# Substitutions in a minibinder against nucleoside 2-deoxyribosyltransferase

The starting design was a three-helix, 63-residue minibinder that lay across a largely helical face of nucleoside 2-deoxyribosyltransferase from an Actinomycetes bacterium. All structures and binding effects described here were predicted computationally, and none is an experimental finding.

Target sequence: MAERDEVARARALFHSSYCRRMSRVYLAGPPYAEEYRRRADALVRELGWEPVDPMRRDFRAQTEGHEAEIVDGDLAEIDSCDAVLAAFASPDEGTAMEAWYAHSLGKRVVAYTGGTPPHPWTVYVSDAVHADLERAVRALARR

Starting sequence: QEFELFLQTMRLLAEAKKDGMSPQSRKILEEAAKNSAGDPRAMRRLIRFLRRRIARLRRRRRQ

Modelled complex:
């Protein structure tokens, strides 16, 4: 009885999720780069894509002692996206690791530099590198 | 095959709940599963993440 209900619920959810397919981009960047995240969110929506911002989550939980949980969640979100937009205007280890993860999976990575000369790793992992955010966002849709 | 991987993921999420995975983590992973429903490779990676996390949760409880 419970197993049949479980399967039925999962099938309904699978069907609704499978039929809804909008392009999604993970917004990688320093955690508190609020202007970047706000601008990127707006531009991505104008492109017709869904922005996935890991910083939109409730952060009442402490990071200490929960590092693996946080990282696994972020990686799973990247896995669920079609592309990563990575802000490299200032150094951030997490951003670099997330860009590499997406690159290693063959996902599209677009780097936004804000005019900062890109590190060789930034160039290596990115399919496109742009100083201008609007140009970086438009590059998400390019092959 | 795609539904079978999705069902397996949902079952692992239910198991993770019993093993003490936080509601926030379960919500994130559930959304990832929904958004990966048509991608068997992404679903298999998510299954690996979940299995590792459950094993980690169980090891902490034995200590």

In binder helix 1, Phe3, Phe6 and Leu7 covered a hydrophobic target patch formed by Val7, Ala10, Leu13 and Phe14, while binder Arg11 paired with target Glu3 and Glu6. Helix 2 rested Ile28 and Ala32 on the target surface around Gly73 and Ala76. From helix 3, Phe49 met target Leu75 and Ala76, and Arg45 formed a salt bridge with target Asp79.

Each mutant was made from the running best, initially this design, and its substitutions were carried forward only if predicted binding improved.

## 1. L46S/R53V/R60I

Introduced into the running best, L46S/R53V/R60I produced essentially no net change in predicted binding. Binder Arg53 had lain against target Glu69 and Asp72, whereas valine reached only Asp72. Binder Leu46 and Arg60 had merely grazed the target, which may explain why their replacement was tolerated.

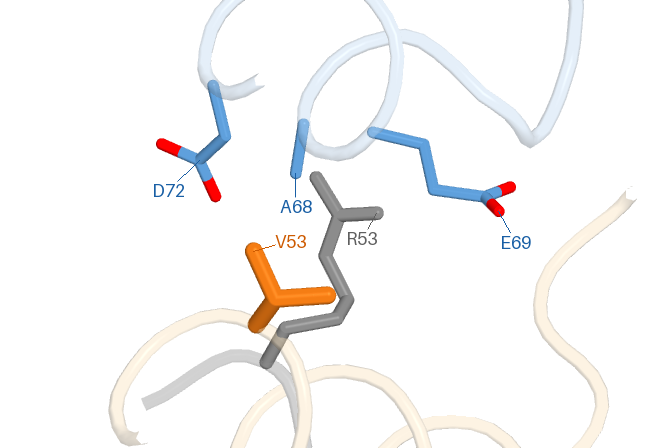
R53V beside target Ala68, Glu69 and Asp72, with the old side chain in gray, the new one in orange and target residues in blue. Dashes in these pictures mark polar contacts in a single prediction; the discussion ignores those that don't recur across predictions.

## 2. F3Y/Q24K

The modelled interaction between the target and the F3Y/Q24K mutant suffered, and no reliable pose emerged. Binder Phe3 had nestled among target Val7, Ala10, Arg11 and Phe14, while binder Gln24 had no stable contact. A hydroxyl may be costly to bury in that mostly nonpolar site.

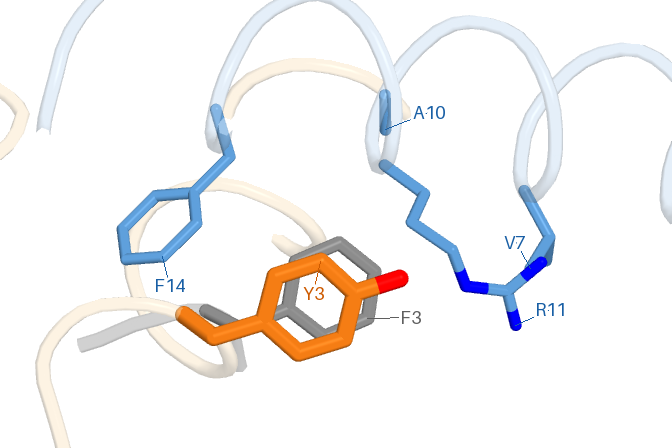
F3Y with target Val7, Ala10, Arg11 and Phe14.

## 3. F3L/F6Y

F3L/F6Y yielded a binder predicted to grip the target less firmly. Both phenylalanines had touched target Ala10 and Phe14. The mutant could not be placed with confidence, but removing one ring and making the other more polar plausibly weakened this cluster.

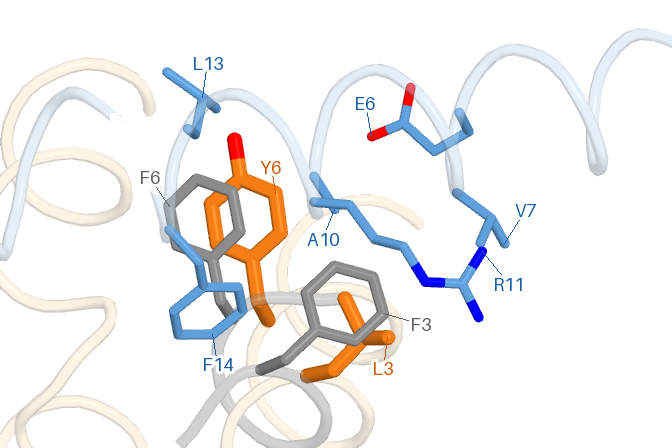
F3L/F6Y with target residues including Val7, Ala10, Leu13 and Phe14.

## 4. F3S/S22A

As a variant of the running best, F3S/S22A was a weaker predicted binder, with an uncertain pose. Serine offered little of the nonpolar surface of binder Phe3, and alanine could not reproduce the hydroxyl of binder Ser22, a residue that had hydrogen-bonded to target Glu69.

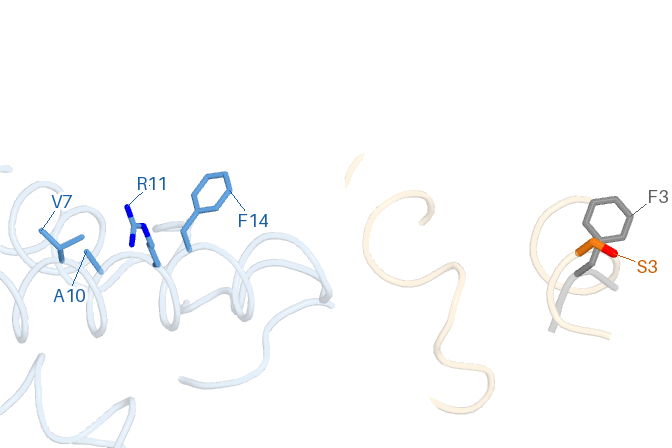
F3S with target Val7, Ala10, Arg11 and Phe14.

## 5. L29Y/F49Y

The L29Y/F49Y change seemed to help predicted binding and was carried forward. Binder Leu29 had only brushed the target, but Tyr29 rested on target Ala76 and hydrogen-bonded to Asp79. Binder residue 49 moved from target Leu75 and Ala76 to Asp79, Leu105 and Lys107, hydrogen-bonding to the lysine. Tyrosine may suit this mixed surface by combining a ring with a polar tip.

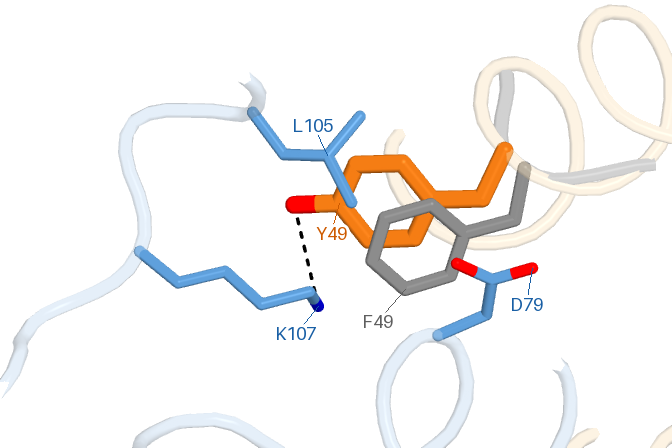
F49Y near target Asp79, Leu105 and Lys107, with the earlier binder superposed on the mutant's pose.

## 6. I28L/A37V/A42R

Added to the running best, I28L/A37V/A42R produced a gain in computed binding and was retained. Binder Val37 reached beyond target Phe14 to Ser17 and Tyr18. Where binder Ala42 had touched target Arg21, arginine hydrogen-bonded to the backbone of target Asp79 and Ser80 and formed a salt bridge with Asp82, despite lying near Lys107. Binder residue 28 exchanged target Ala76 for Arg57. Both packing and polar anchoring may have contributed.

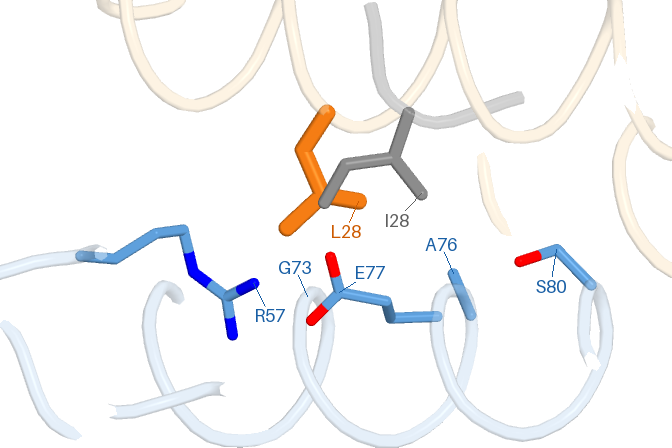
I28L among target Arg57, Gly73, Ala76, Glu77 and Ser80.

## 7. E2I/S25M/G38H

With E2I/S25M/G38H, the predicted interaction benefited, and this mutant became the running best. Binder Ile2 kept the contact with target Phe14, and binder Met25 packed against target Glu69 in place of a hydrogen bond. In the binder loop, glycine had scarcely reached target Tyr18, whereas histidine hydrogen-bonded to its backbone and lay against both it and Arg21, apparently filling unused space.

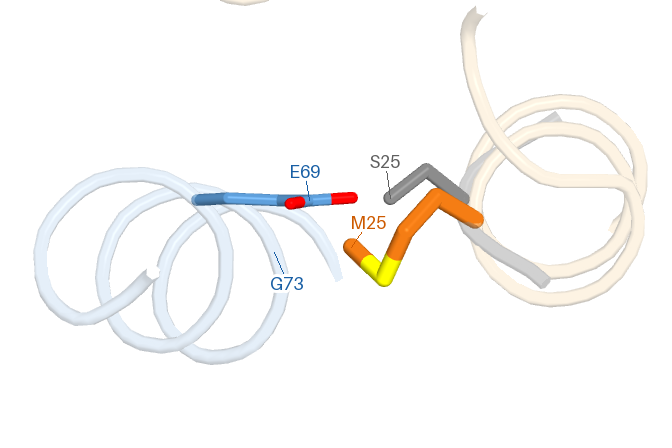
S25M beside target Glu69 and Gly73.

## 8. S22D/Q24E/L46K

S22D/Q24E/L46K yielded a binder expected to hold the target far less firmly, and no dependable pose was found. Binder Ser22 had sat near target Glu69, binder Gln24 against target Arg57, and binder Leu46 just within reach of target Ala76. Repulsion between the added carboxylates and the acidic target helix was one possible cause.

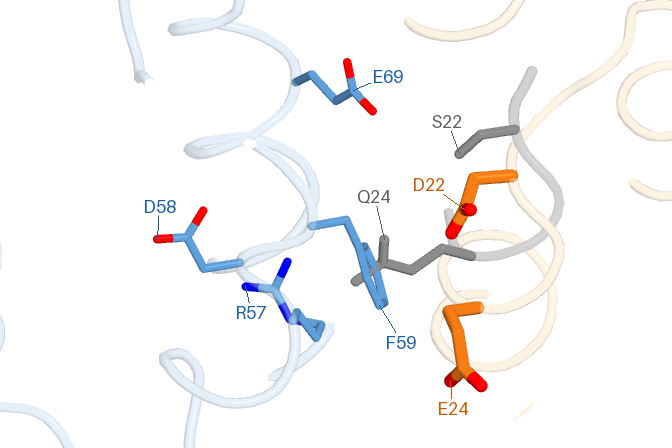
S22D/Q24E with target Arg57, Asp58, Phe59 and Glu69.

## 9. F6M/R53Q

F6M/R53Q was a much weaker predicted binder than the running best. Binder Met6 retained target Ala10 and Leu13 but lost Phe14, and binder Phe3 parted from target Val7. Binder Gln53 gave up the salt bridge to target Asp72. Lost aromatic packing was a plausible cause, although neither substitution was tested alone.

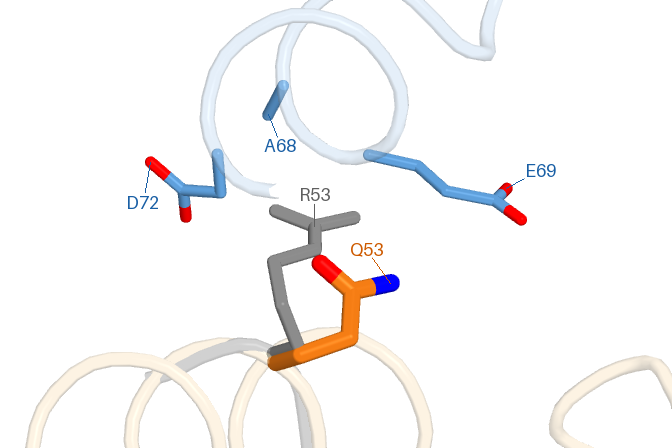
R53Q beside target Ala68, Glu69 and Asp72.

## 10. F3W/R11I/Q24N

The F3W/R11I/Q24N change appeared to hurt modelled binding. The bulkier binder Trp3 no longer met target Val7, and binder Asn24 fell short of target Arg57. Replacing binder Arg11 removed the salt bridges to target Glu3 and Glu6, which probably helped secure helix 1.

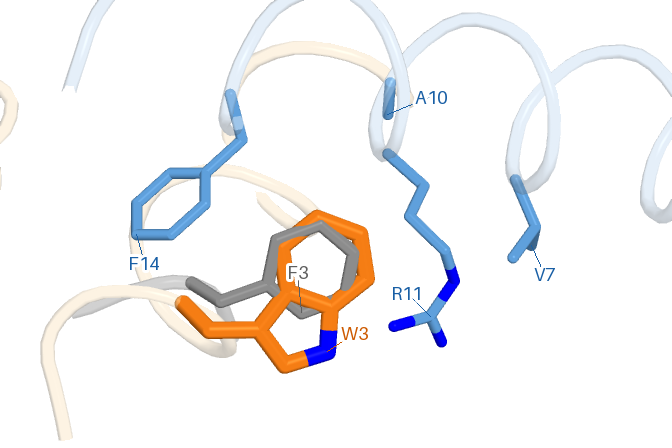
F3W with target Val7, Ala10, Arg11 and Phe14.

## 11. F6W/A32I/R42K

Introducing F6W/A32I/R42K produced a large loss in predicted binding. Binder Trp6 and Ile32 each gained contacts, yet binder Phe3 and Leu7 came away from target Val7, suggesting that added bulk disturbed helix 1. Binder Lys42 lost the arginine's backbone hydrogen bonds and its salt bridge to target Asp82, while remaining near the like charge of target Lys107.

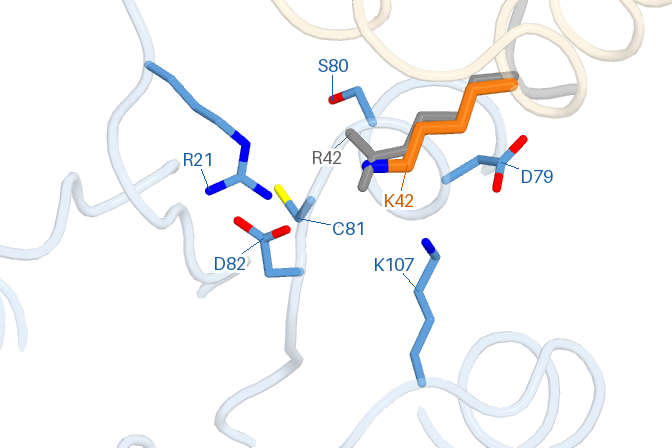
R42K with target residues including Asp79, Ser80, Asp82 and Lys107.

## 12. F3Q/L28Q/R45K

The computed interaction with the F3Q/L28Q/R45K mutant suffered severely, and its placement was unresolved. Polar glutamines replaced two nonpolar binder contacts, Phe3 on the hydrophobic patch and Leu28 over target Gly73. Lysine may also have been a poor stand-in for binder Arg45 against target Asp79 and Leu105.

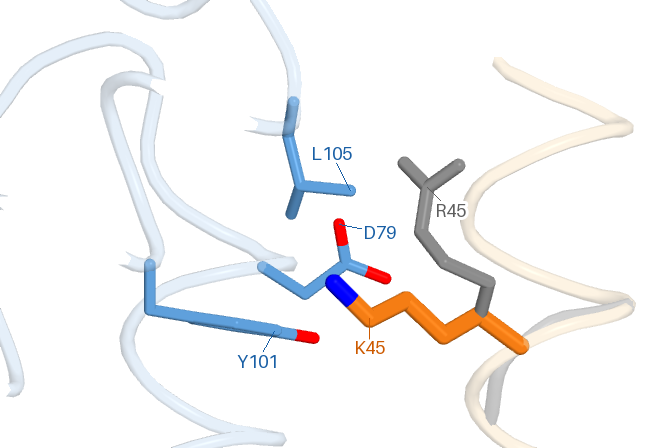
R45K near target Asp79, Tyr101 and Leu105, with the mutant superposed on the earlier design's pose.

## 13. Y29M/H38Y

Y29M/H38Y gave a binder predicted to grip far less firmly. Binder Met29 still touched target Ala76. Binder Tyr38 stayed against target Tyr18 and Arg21, but its hydrogen bond moved from the Tyr18 backbone to Arg21. Binder Arg53 also lost its salt bridge. These modest shifts did not fully explain so large a drop.

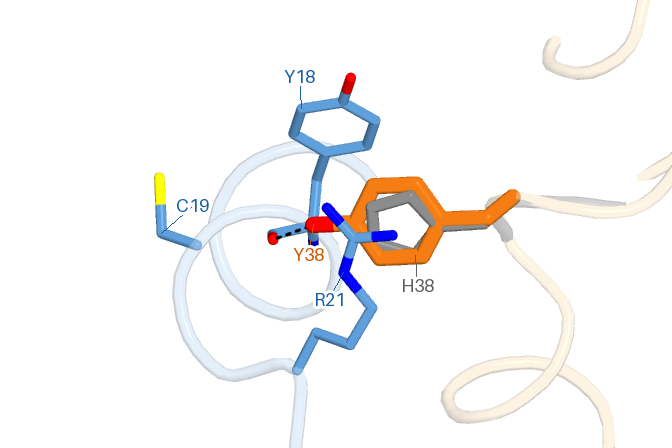
H38Y with target Tyr18, Cys19 and Arg21.

## 14. F6V/Y29H/R42Y

Relative to the running best, F6V/Y29H/R42Y was a far weaker binder in the prediction, with no trustworthy pose. Valine was probably too small to span target Ala10, Leu13 and Phe14, and tyrosine lacked the charge to pair with target Asp82. The contribution of binder His29 was unclear.

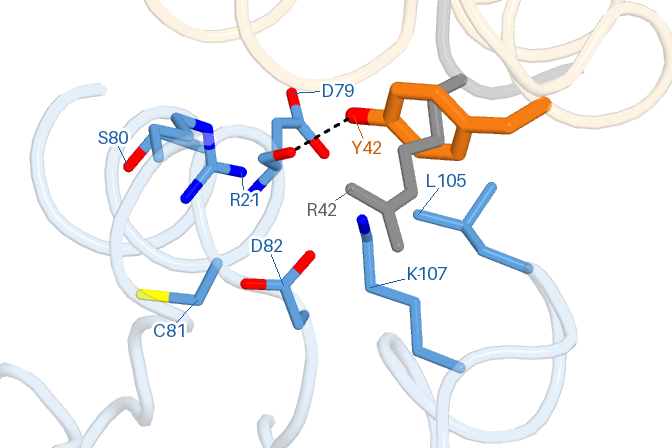
R42Y with target residues including Arg21, Asp79, Ser80 and Asp82.

## 15. T9G/R53S

The T9G/R53S change seemed to improve predicted binding and was kept. Binder position 9 made no lasting contact before or after. Binder Ser53 relinquished target Glu69 and Asp72, salt bridge included, while binder Arg56 gained packing against target Ala68. A smaller side chain may have made room for its neighbour, but the contacts did not clearly explain the gain.

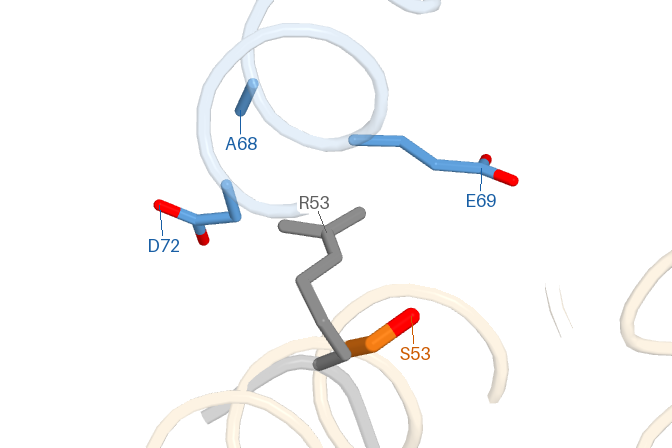
R53S beside target Ala68, Glu69 and Asp72.

## 16. K34Q/H38Y/R45V

Placed in the running best, K34Q/H38Y/R45V produced a loss in computed binding. Binder Gln34 preserved packing against target Leu13 and Ser17 and removed a like charge near Arg20. However, binder Tyr38 again lacked the hydrogen bond to the target Tyr18 backbone, and binder Val45 could not form a salt bridge with target Asp79. These losses presumably outweighed any relief of repulsion.

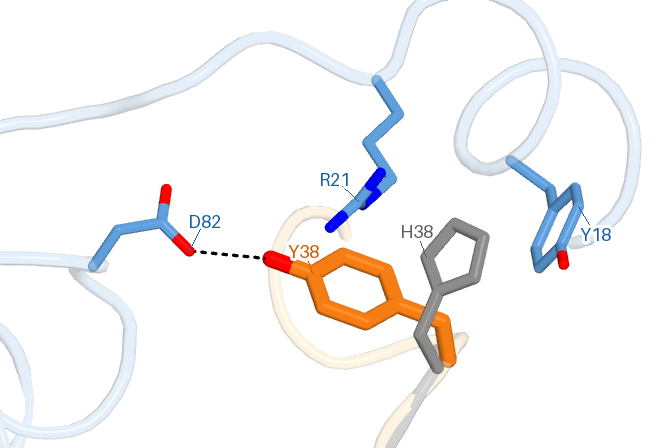
H38Y with target Tyr18, Arg21 and Asp82.

## 17. F3L/Q24R/E30K

With F3L/Q24R/E30K, the modelled interaction suffered. Binder Leu3 lost target Val7 and Ala10, and binder Arg11 lost both salt bridges, consistent with a shift of helix 1. Binder residue 24 moved from target Phe59 to Arg57, gaining a backbone hydrogen bond, while binder position 30 remained peripheral.

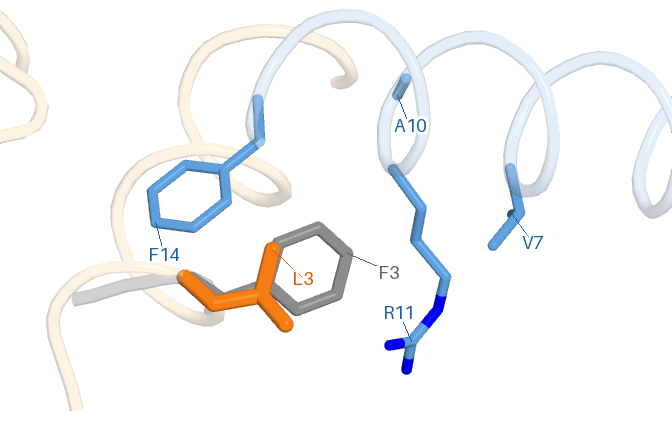
F3L with target Val7, Ala10, Arg11 and Phe14.

## The final design and the target's preferences

The overall best was mutant 15, which carried E2I/T9G/S25M/I28L/Y29 and the other accumulated substitutions, A37V/G38H/A42R/F49Y/R53S, with Tyr29 arising from L29Y. Its predicted binding was far better than that of the starting design, and its interface was modelled with confidence.

Final sequence: QIFELFLQGMRLLAEAKKDGMSPQMRKLYEEAAKNSVHDPRRMRRLIRYLRRSIARLRRRRRQ

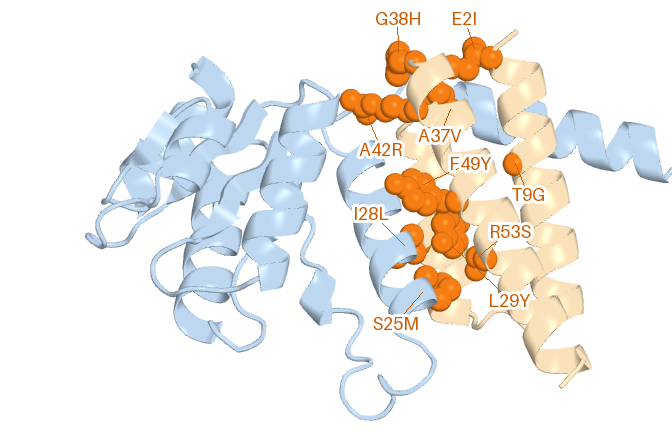
The final complex, with the target in pale blue, the binder in pale orange and side chains that differ from the start as orange spheres.

The predictions favored phenylalanine at binder positions 3 and 6 on the target patch from Val7 to Phe14, flanked by binder Arg11 against the target glutamates. In the binder loop, they favored Val37 for packing and His38 for its hydrogen bond to the target Tyr18 backbone. Binder Met25, Leu28, Tyr29 and Tyr49 covered the target helix from Glu69 to Ala76, with binder Tyr49 ultimately hydrogen-bonding to target Tyr101.

The target's acidic surface was best met by arginines. Binder Arg42 and Arg45 paired with target Asp82 and Asp79, respectively, binder Arg52 and Arg56 with target Asp72, and binder Arg60 with target Glu69, while binder position 53 could be small.

Because substitutions were always combined, individual preferences remained inferences. On that basis, the predictions favored avoiding smaller, larger or more polar residues at binder positions 3 and 6, acidic residues at 22 and 24, tyrosine at 38, and any replacement of Arg42 or Arg45, even by lysine.